Student: The target is a DUF5615 domain-containing protein from Phyllobacteriaceae, or possibly one domain of it: MRYLVDECLGHSIVRNLREAGHDVKWVGESSGGIPDEMVLAWSVDENRILLTQDFDFGELIFGRGYHAIGVVIIQIADFSGSWEEIAAATMKRLADLQQGFAGHLTVFGRDRVKSRSLPAL

The starting design is a 92-residue minibinder: NKLKEEVEKMSEEEIEKSEEGYELYKTYKEILEEFERLKKEGKLPANKAESMLLELKKAGRKAARKYGIKAYYVYVKLFRKLKKKVSEYEEQ

Backbone model:
Amino acid sequence: MRYLVDECLGHSIVRNLREAGHDVKWVGESSGGIPDEMVLAWSVDENRILLTQDFDFGELIFGRGYHAIGVVIIQIADFSGSWEEIAAATMKRLADLQQGFAGHLTVFGRDRVKSRSLPAL
Amino acid sequence: NKLKEEVEKMSEEEIEKSEEGYELYKTYKEILEEFERLKKEGKLPANKAESMLLELKKAGRKAARKYGIKAYYVYVKLFRKLKKKVSEYEEQ
Repeated sequence: MRYLVDECLGHSIVRNLREAGHDVKWVGESSGGIPDEMVLAWSVDENRILLTQDFDFGELIFGRGYHAIGVVIIQIADFSGSWEEIAAATMKRLADLQQGFAGHLTVFGRDRVKSRSLPAL
Repeated sequence: NKLKEEVEKMSEEEIEKSEEGYELYKTYKEILEEFERLKKEGKLPANKAESMLLELKKAGRKAARKYGIKAYYVYVKLFRKLKKKVSEYEEQ
């Protein structure tokens, strides 16, 4: 998969995605301070699924009409354990769900998944 | 841009005394104090540490809505500081 990882997600998730063979760009490797609108624009420009913790991306898309290839909101607070244990659990969920990411806003935590089709262009 | 550069040069004391930065700085310090306390006590789980980054981001968004673009640049500066501490903790 081609991913863009939001600045609020940690290094362990990025490392695990790259080790699994995904093509990953990480906002945290930039100088930071990129507005959410520009993060979405970056994801569209490079054809990447956005991974984030931040529900406000949903409002940008559904409330303000911004475009996305697909957005995944990971409810990190639902997970427990070490940094590596959370990254591993997240990777397992991503692998199970990834075929449905394009064209959708997907929200998952430890036990629950919700998916909503993105607006037509 | 001149305003972004001006904020990058501001000390924490200048941010604390500014109208645009006061509320956000208070929130940042509360988050940082809790982060350091829980880390010292061995009670800071990884999920909590990452949630603190999102907590500061939400506060930054609120401050920018209330006080405008200068508050957004203050948020960016404070977020970088907190992110560095969280990253260092992750890499221990």

Where do they meet?

Tutor: The binder's fourth and fifth helices cover a site made largely of loops. The target presents an acidic cluster (Asp6, Asp36, Asp54, Asp56), a hydrophobic patch around Ile76 and Trp83, and loop backbone along Glu7 to Gly10 and Ser31 to Gly33. All structures and outcomes here are computed, with no experimental support. Each variant is made from the best design so far, the incumbent, and compared with it.

Student: Could you say whether K83Q/E90V is a favourable change?

Tutor: No, it is predicted to be very unfavourable. In the fifth helix, Lys83 hydrogen-bonds to the backbone of target Glu7 and Leu9, and Glu90 to target His11 and Ser12. Glutamine is shorter than lysine, and valine's side chain cannot hydrogen-bond. The variant has no reliable placement on the target, and neither mutation can be blamed alone.

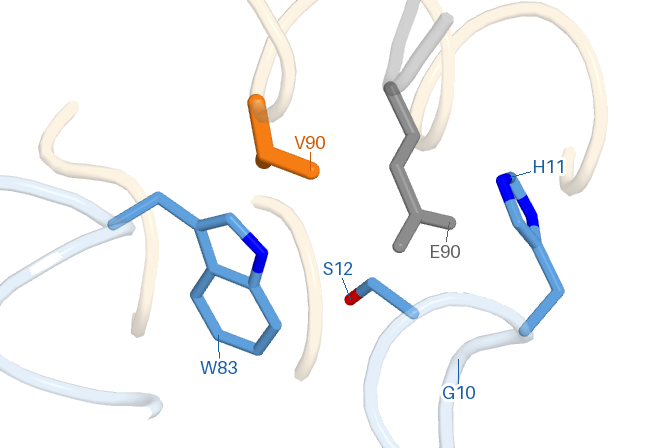
E90V near target His11, Ser12 and Trp83, with the old side chain gray, the new one orange and target residues blue. In every panel, a dashed line is a polar contact in that particular model; the text follows the consensus of the predictions, so the two can differ.

Student: What's the binding outcome of S87H?

Tutor: No meaningful shift is predicted. Ser87, in the fifth helix, has no lasting contact, whereas histidine reaches target His11. Meanwhile binder Lys83 loses its bond to target Leu9, which may offset the gain. The starting design stays.

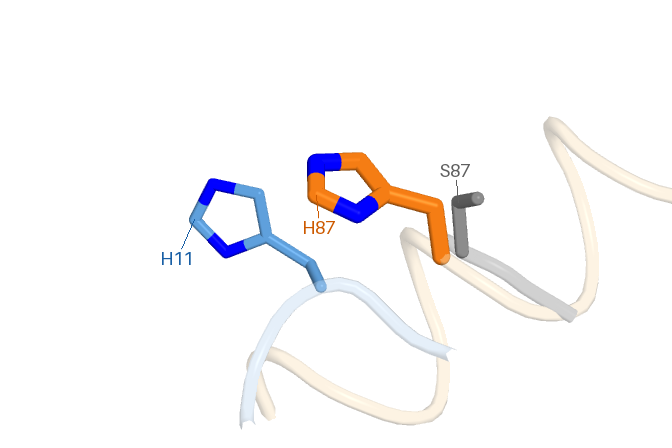
S87H beside target His11.

Student: Is A49G/E90Y harmful or helpful to the complex?

Tutor: Very harmful, by prediction. Ala49, in the fourth helix, rests against target Trp83. Glycine removes that methyl group and tends to weaken helices, while tyrosine replaces Glu90's carboxylate with a bulky ring. No dependable complex emerges. Both variants replacing Glu90 fare badly, but each carries another mutation.

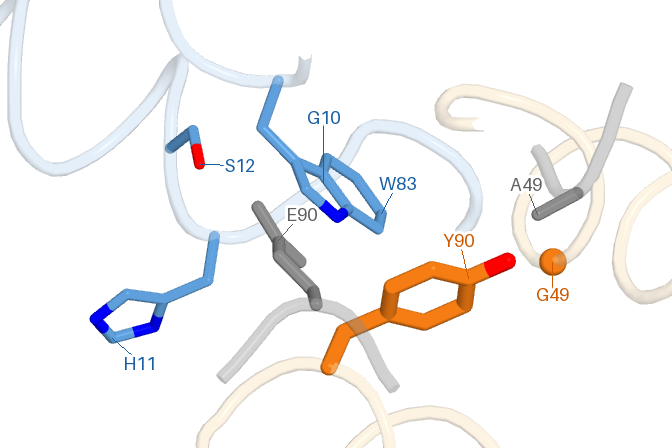
A49G/E90Y with target His11, Ser12 and Trp83.

Student: Does K83R favour binding or disfavour it?

Tutor: It is predicted to favour it, and becomes the incumbent. Arginine keeps the hydrogen bond to target Glu7's backbone, though not lysine's contacts with target Leu9 and Trp26. Binder Glu50 gains contact with target Ile76, and binder Val86 leaves target Trp83. Arginine's broad, charged tip may suit backbone carbonyls, but the contacts don't clearly explain the gain.

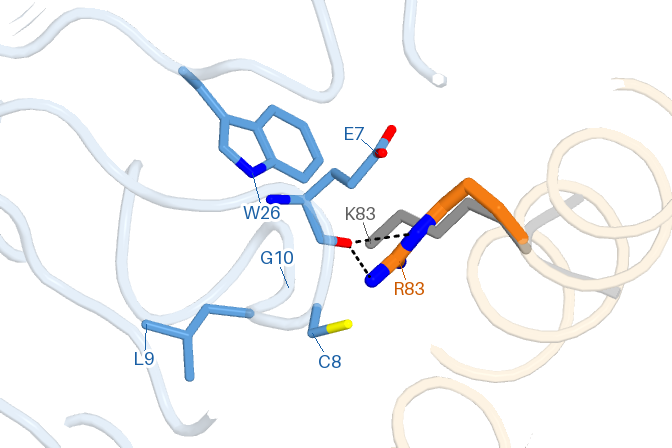
K83R near target Glu7, Leu9 and Trp26.

Student: Is R61K/E91L a favourable change?

Tutor: Yes, favourable in the prediction, and both mutations are carried forward. Lys61, in the fourth helix, preserves arginine's salt bridges to target Asp36, Asp54 and Asp56. Leu91, near the binder's C-terminus, touches target His11 as glutamate did. Binder Lys57 also gains a salt bridge to target Glu7. Shedding a negative charge may help against an acidic site, but the credit belongs to the pair.

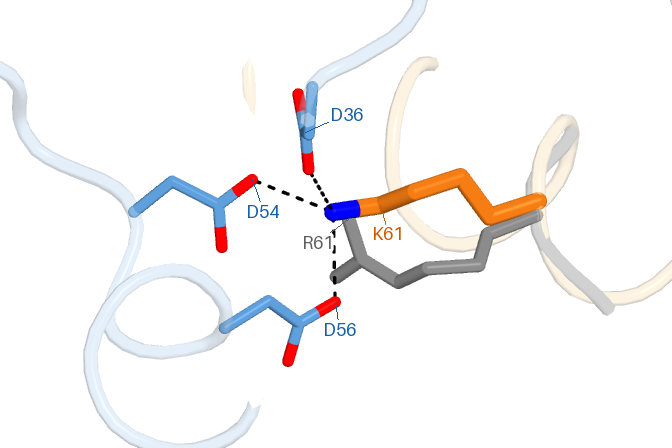
R61K facing target Asp36, Asp54 and Asp56.

Student: What's the outcome of L54M/L91N?

Tutor: A large reduction in predicted binding. In the fourth helix, Met54 keeps leucine's contacts with target Gln53 and Asp54 and adds Cys8, but Asn91 lets go of target His11. Binder Glu50 loses its hydrogen bonds to target Gly10 and Gln53, so the fourth helix may sit less well. Either mutation could be responsible.

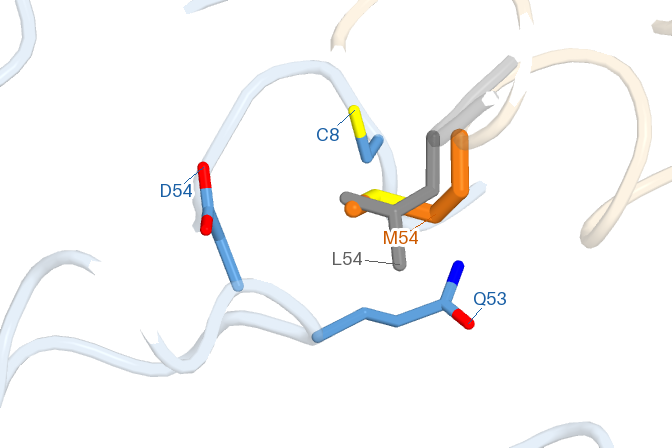
L54M with target Cys8, Gln53 and Asp54.

Student: Is F79S/S87H harmful or helpful?

Tutor: Helpful, as modelled, and this is the new incumbent. Binder Phe79, in the fifth helix, lay against target Glu7 and Cys8; the small serine instead hydrogen-bonds to the backbone of target Gly32. His87 keeps the hydrogen bond that Ser87 by now makes to target His11, and also leans against it. S87H alone was neutral earlier, hinting that Ser79 matters, but that was in a different background.

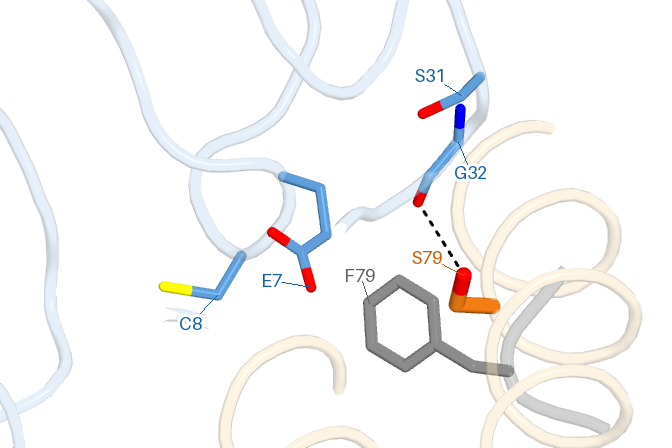
F79S among target Glu7, Cys8, Ser31 and Gly32.

Student: Does E50K/R80K favour binding or disfavour it?

Tutor: The prediction disfavours it. At position 50, in the fourth helix, lysine still touches target Ile76 and Trp83 but loses glutamate's hydrogen bond to the Gly10 backbone. That fits the chemistry, since a carboxylate can accept a bond from a backbone NH and lysine's amine cannot. Lys80, in the fifth helix, also drops arginine's bond to target Ser31, so the cost may be shared.

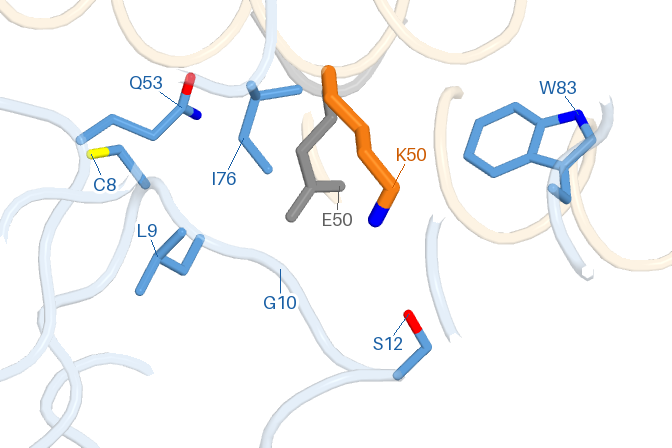
E50K near target Gly10, Gln53, Ile76 and Trp83.

Student: Could you say whether V86E is favourable?

Tutor: No, it is computed to be strongly unfavourable. In the incumbent, binder Val86 again rests on target Trp83, from the fifth helix. Glutamate keeps that contact and adds a hydrogen bond, but binder Ser79 loses target Gly32 and binder Leu54 loses target Gln53. Partly burying a charge beside the aromatic ring probably costs more than the new bond repays.

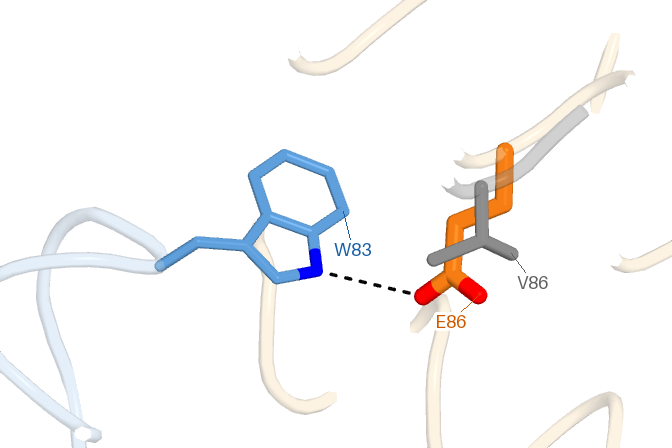
V86E beside target Trp83.

Student: What's the binding outcome of E50N/V86M?

Tutor: A large predicted reduction. The shorter Asn50 loses target Gly10 and Trp83, and Met86 fails to stay against Trp83 either. Binder Ser79 and Arg83 lose their bonds to target Gly32 and Glu7. Being hydrophobic may not suffice at binder position 86, though this pair cannot separate the two effects.

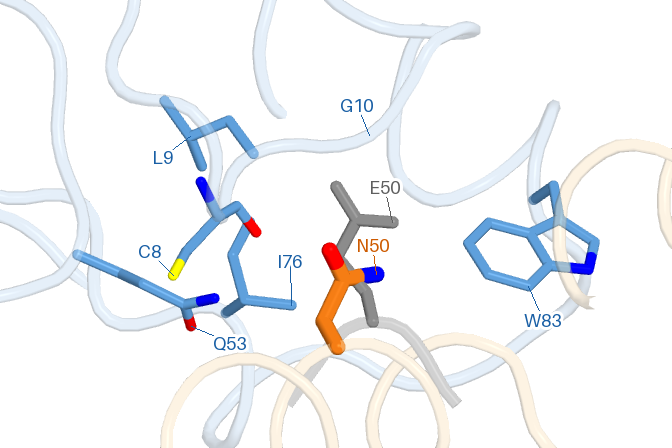
E50N with target Gly10, Gln53, Ile76 and Trp83.

Student: Is A46V/K57Y harmful or helpful?

Tutor: It is expected to be very harmful. Both positions are in the fourth helix. Lys57 forms salt bridges with target Asp6, Asp36 and Asp54, which tyrosine cannot replace, and valine adds a branch where Ala46 meets target Trp83. Both are plausible problems, but the variant finds no trustworthy position from which to read new contacts.

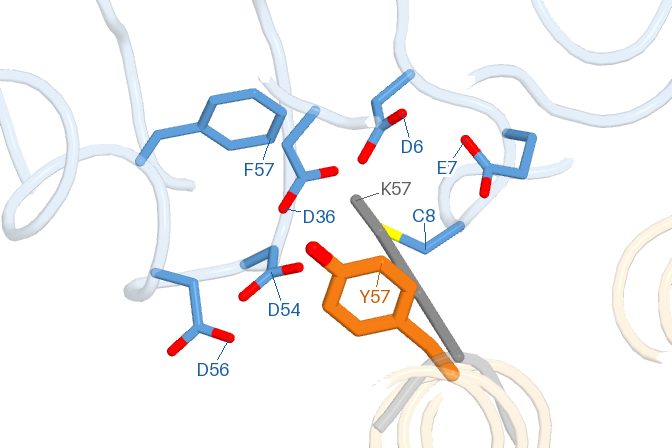
K57Y, with the variant laid onto the earlier design's pose, near target Asp6, Asp36 and Asp54.

Student: Does A49L/L54F favour binding or disfavour it?

Tutor: It strongly disfavours predicted binding. The larger residues keep the same partners: target Trp83 for Leu49, and target Cys8, Gln53 and Asp54 for Phe54. Yet binder Ser79 and Arg83 lose their bonds to target Gly32 and Glu7. Extra bulk at either position may hold the binder slightly away from those loops.

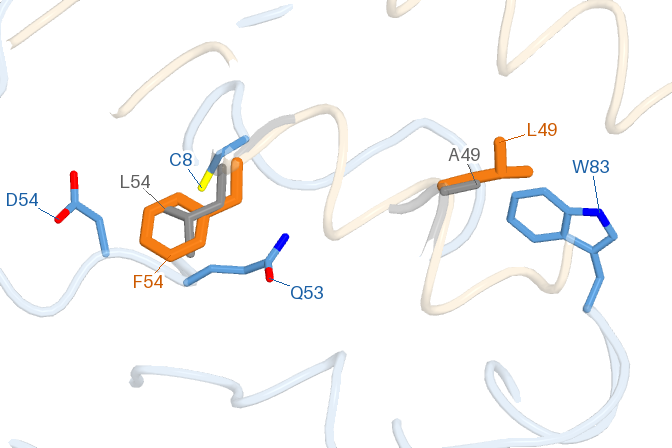
A49L/L54F against target Cys8, Gln53, Asp54 and Trp83.

Student: Is L53R a favourable change?

Tutor: No, highly unfavourable in the prediction. Binder Leu53, in the fourth helix, touches target Cys8. Arginine does too, but binder Lys57 loses its close contact with target Glu7 and Cys8, and binder Ser79 loses target Gly32. A long, charged residue seems to crowd a spot suited to leucine, even with acidic target residues nearby.

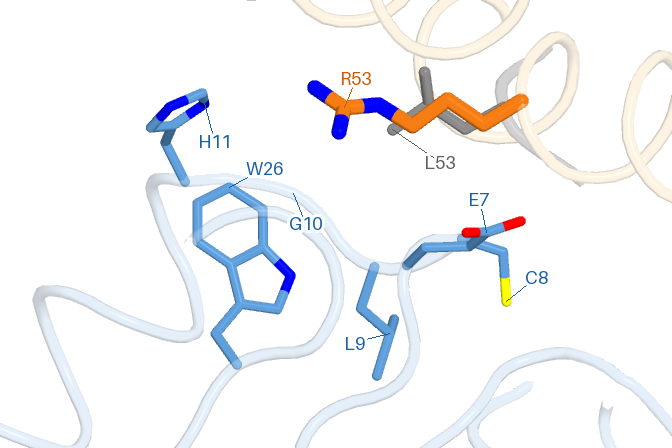
L53R near target Glu7, Cys8 and Leu9.

Student: What's the outcome of S51M/H87Y?

Tutor: No meaningful shift in predicted binding, so the incumbent stays. Ser51, in the fourth helix, only grazes the target, while methionine settles against target Ile76 and Ala77. Tyr87 stays against target His11 but loses histidine's hydrogen bond. The effects may cancel, or both may be small.

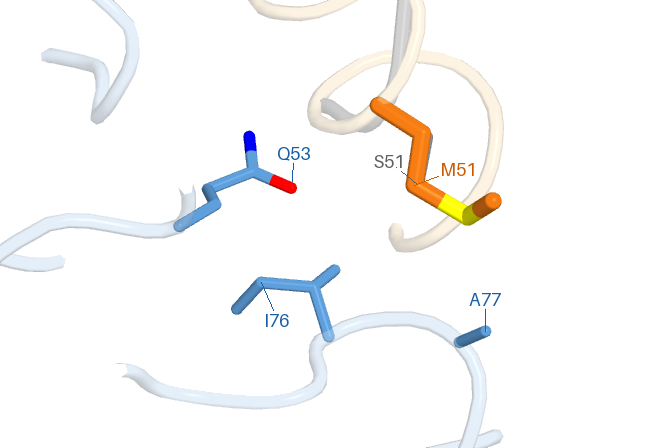
S51M beside target Gln53, Ile76 and Ala77.

Student: Is K61W harmful or helpful to the complex?

Tutor: Severely harmful, as computed. Tryptophan puts a large, uncharged ring where lysine paired with target Asp36, Asp54 and Asp56, and the complex can no longer be modelled reliably. Since arginine and lysine both make those salt bridges, this position appears to need a flexible, positive side chain.

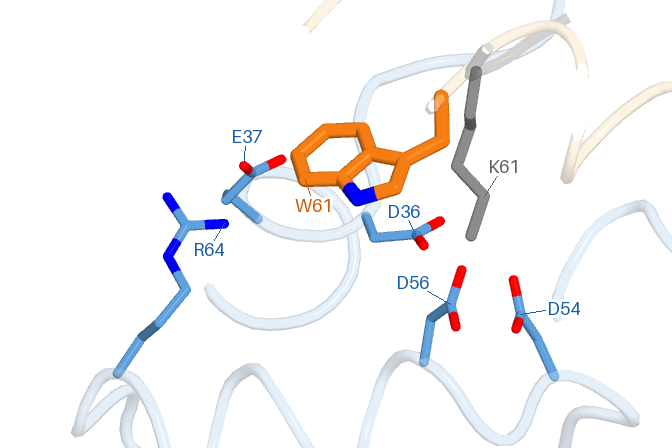
K61W facing target Asp36, Asp54 and Asp56.

Student: Does E50Y/H87Y favour binding or disfavour it?

Tutor: It is predicted to disfavour it. Tyr50 spreads over target Leu9, Ile13, Ile76 and Trp83 but gives up the Gly10 bond, and binder Ser79 and Arg83 lose their bonds to target Gly32 and Glu7. Tyr87 again touches target His11 without a hydrogen bond. Because H87Y was part of a neutral pair, suspicion falls on E50Y. Lysine, asparagine and tyrosine at position 50 all lose Gly10, though none comes as a lone mutation.

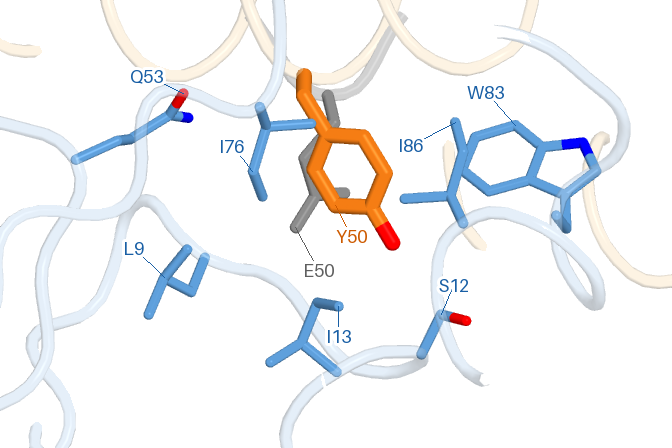
E50Y among target Leu9, Ile13, Ile76 and Trp83.

Student: Could you say whether A46N is favourable?

Tutor: No, the predicted loss is large. Asparagine keeps alanine's contact with target Trp83 and adds hydrogen bonds to it and to the backbone of target Gly81. However, binder Glu50 loses contact with Trp83, and binder Lys57 with target Cys8. The larger polar group probably disturbs a close fit, consistent with the poor showing of the pair containing A46V.

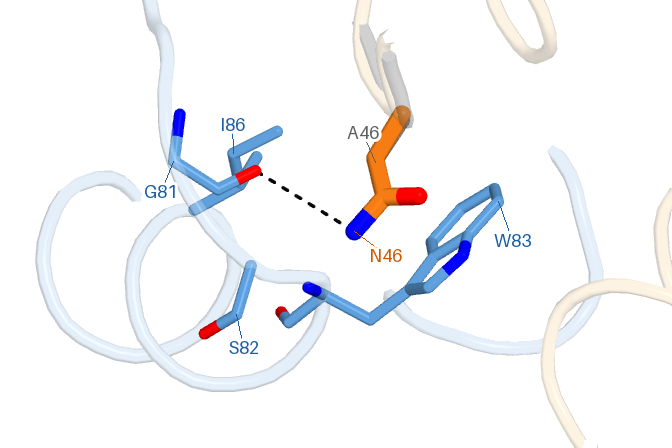
A46N near target Gly81, Ser82 and Trp83.

Student: Which design is best overall?

Tutor: The one carrying R61K/F79S/K83R/S87H/E91L. Its modelled interface is confident, and it is predicted to bind far better than the start.

Its sequence is: NKLKEEVEKMSEEEIEKSEEGYELYKTYKEILEEFERLKKEGKLPANKAESMLLELKKAGKKAARKYGIKAYYVYVKLSRKLRKKVHEYELQ

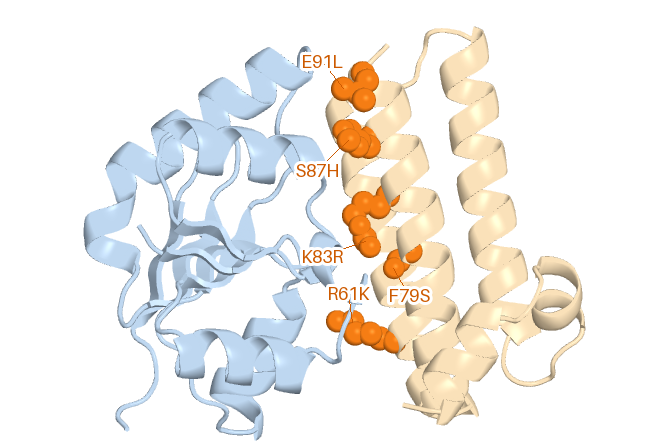
The whole final complex, with the target pale blue, the binder pale orange and side chains that differ from the start as orange spheres.

Student: So what does this target want from a binder?

Tutor: The predictions favour flexible positive residues at binder positions 57 and 61, facing the target's aspartates. Around target Trp83 they favour compact nonpolar residues, namely Ala46, Ala49 and Val86, and beside target Cys8 they favour the leucines at 53 and 54.

They also favour polar groups that reach target backbone: Glu50 to Gly10, Ser79 to Gly32, Arg80 to Ser31, and Arg83 to Glu7 and Gly32. Binder Asn47 and Tyr72 make such bonds too, but are never varied. In the final design, His87 bonds to target His11 and Glu90 pairs with target Arg15. Binder positions 51 and 87 seem the most tolerant, and several of these preferences rest on paired mutations.

The predictions argue against aromatic rings in place of the lysines, extra bulk or charge near target Cys8, and polar replacements for the small residues around target Trp83. Even a new hydrogen bond can come with weaker predicted binding when the surrounding fit is disturbed.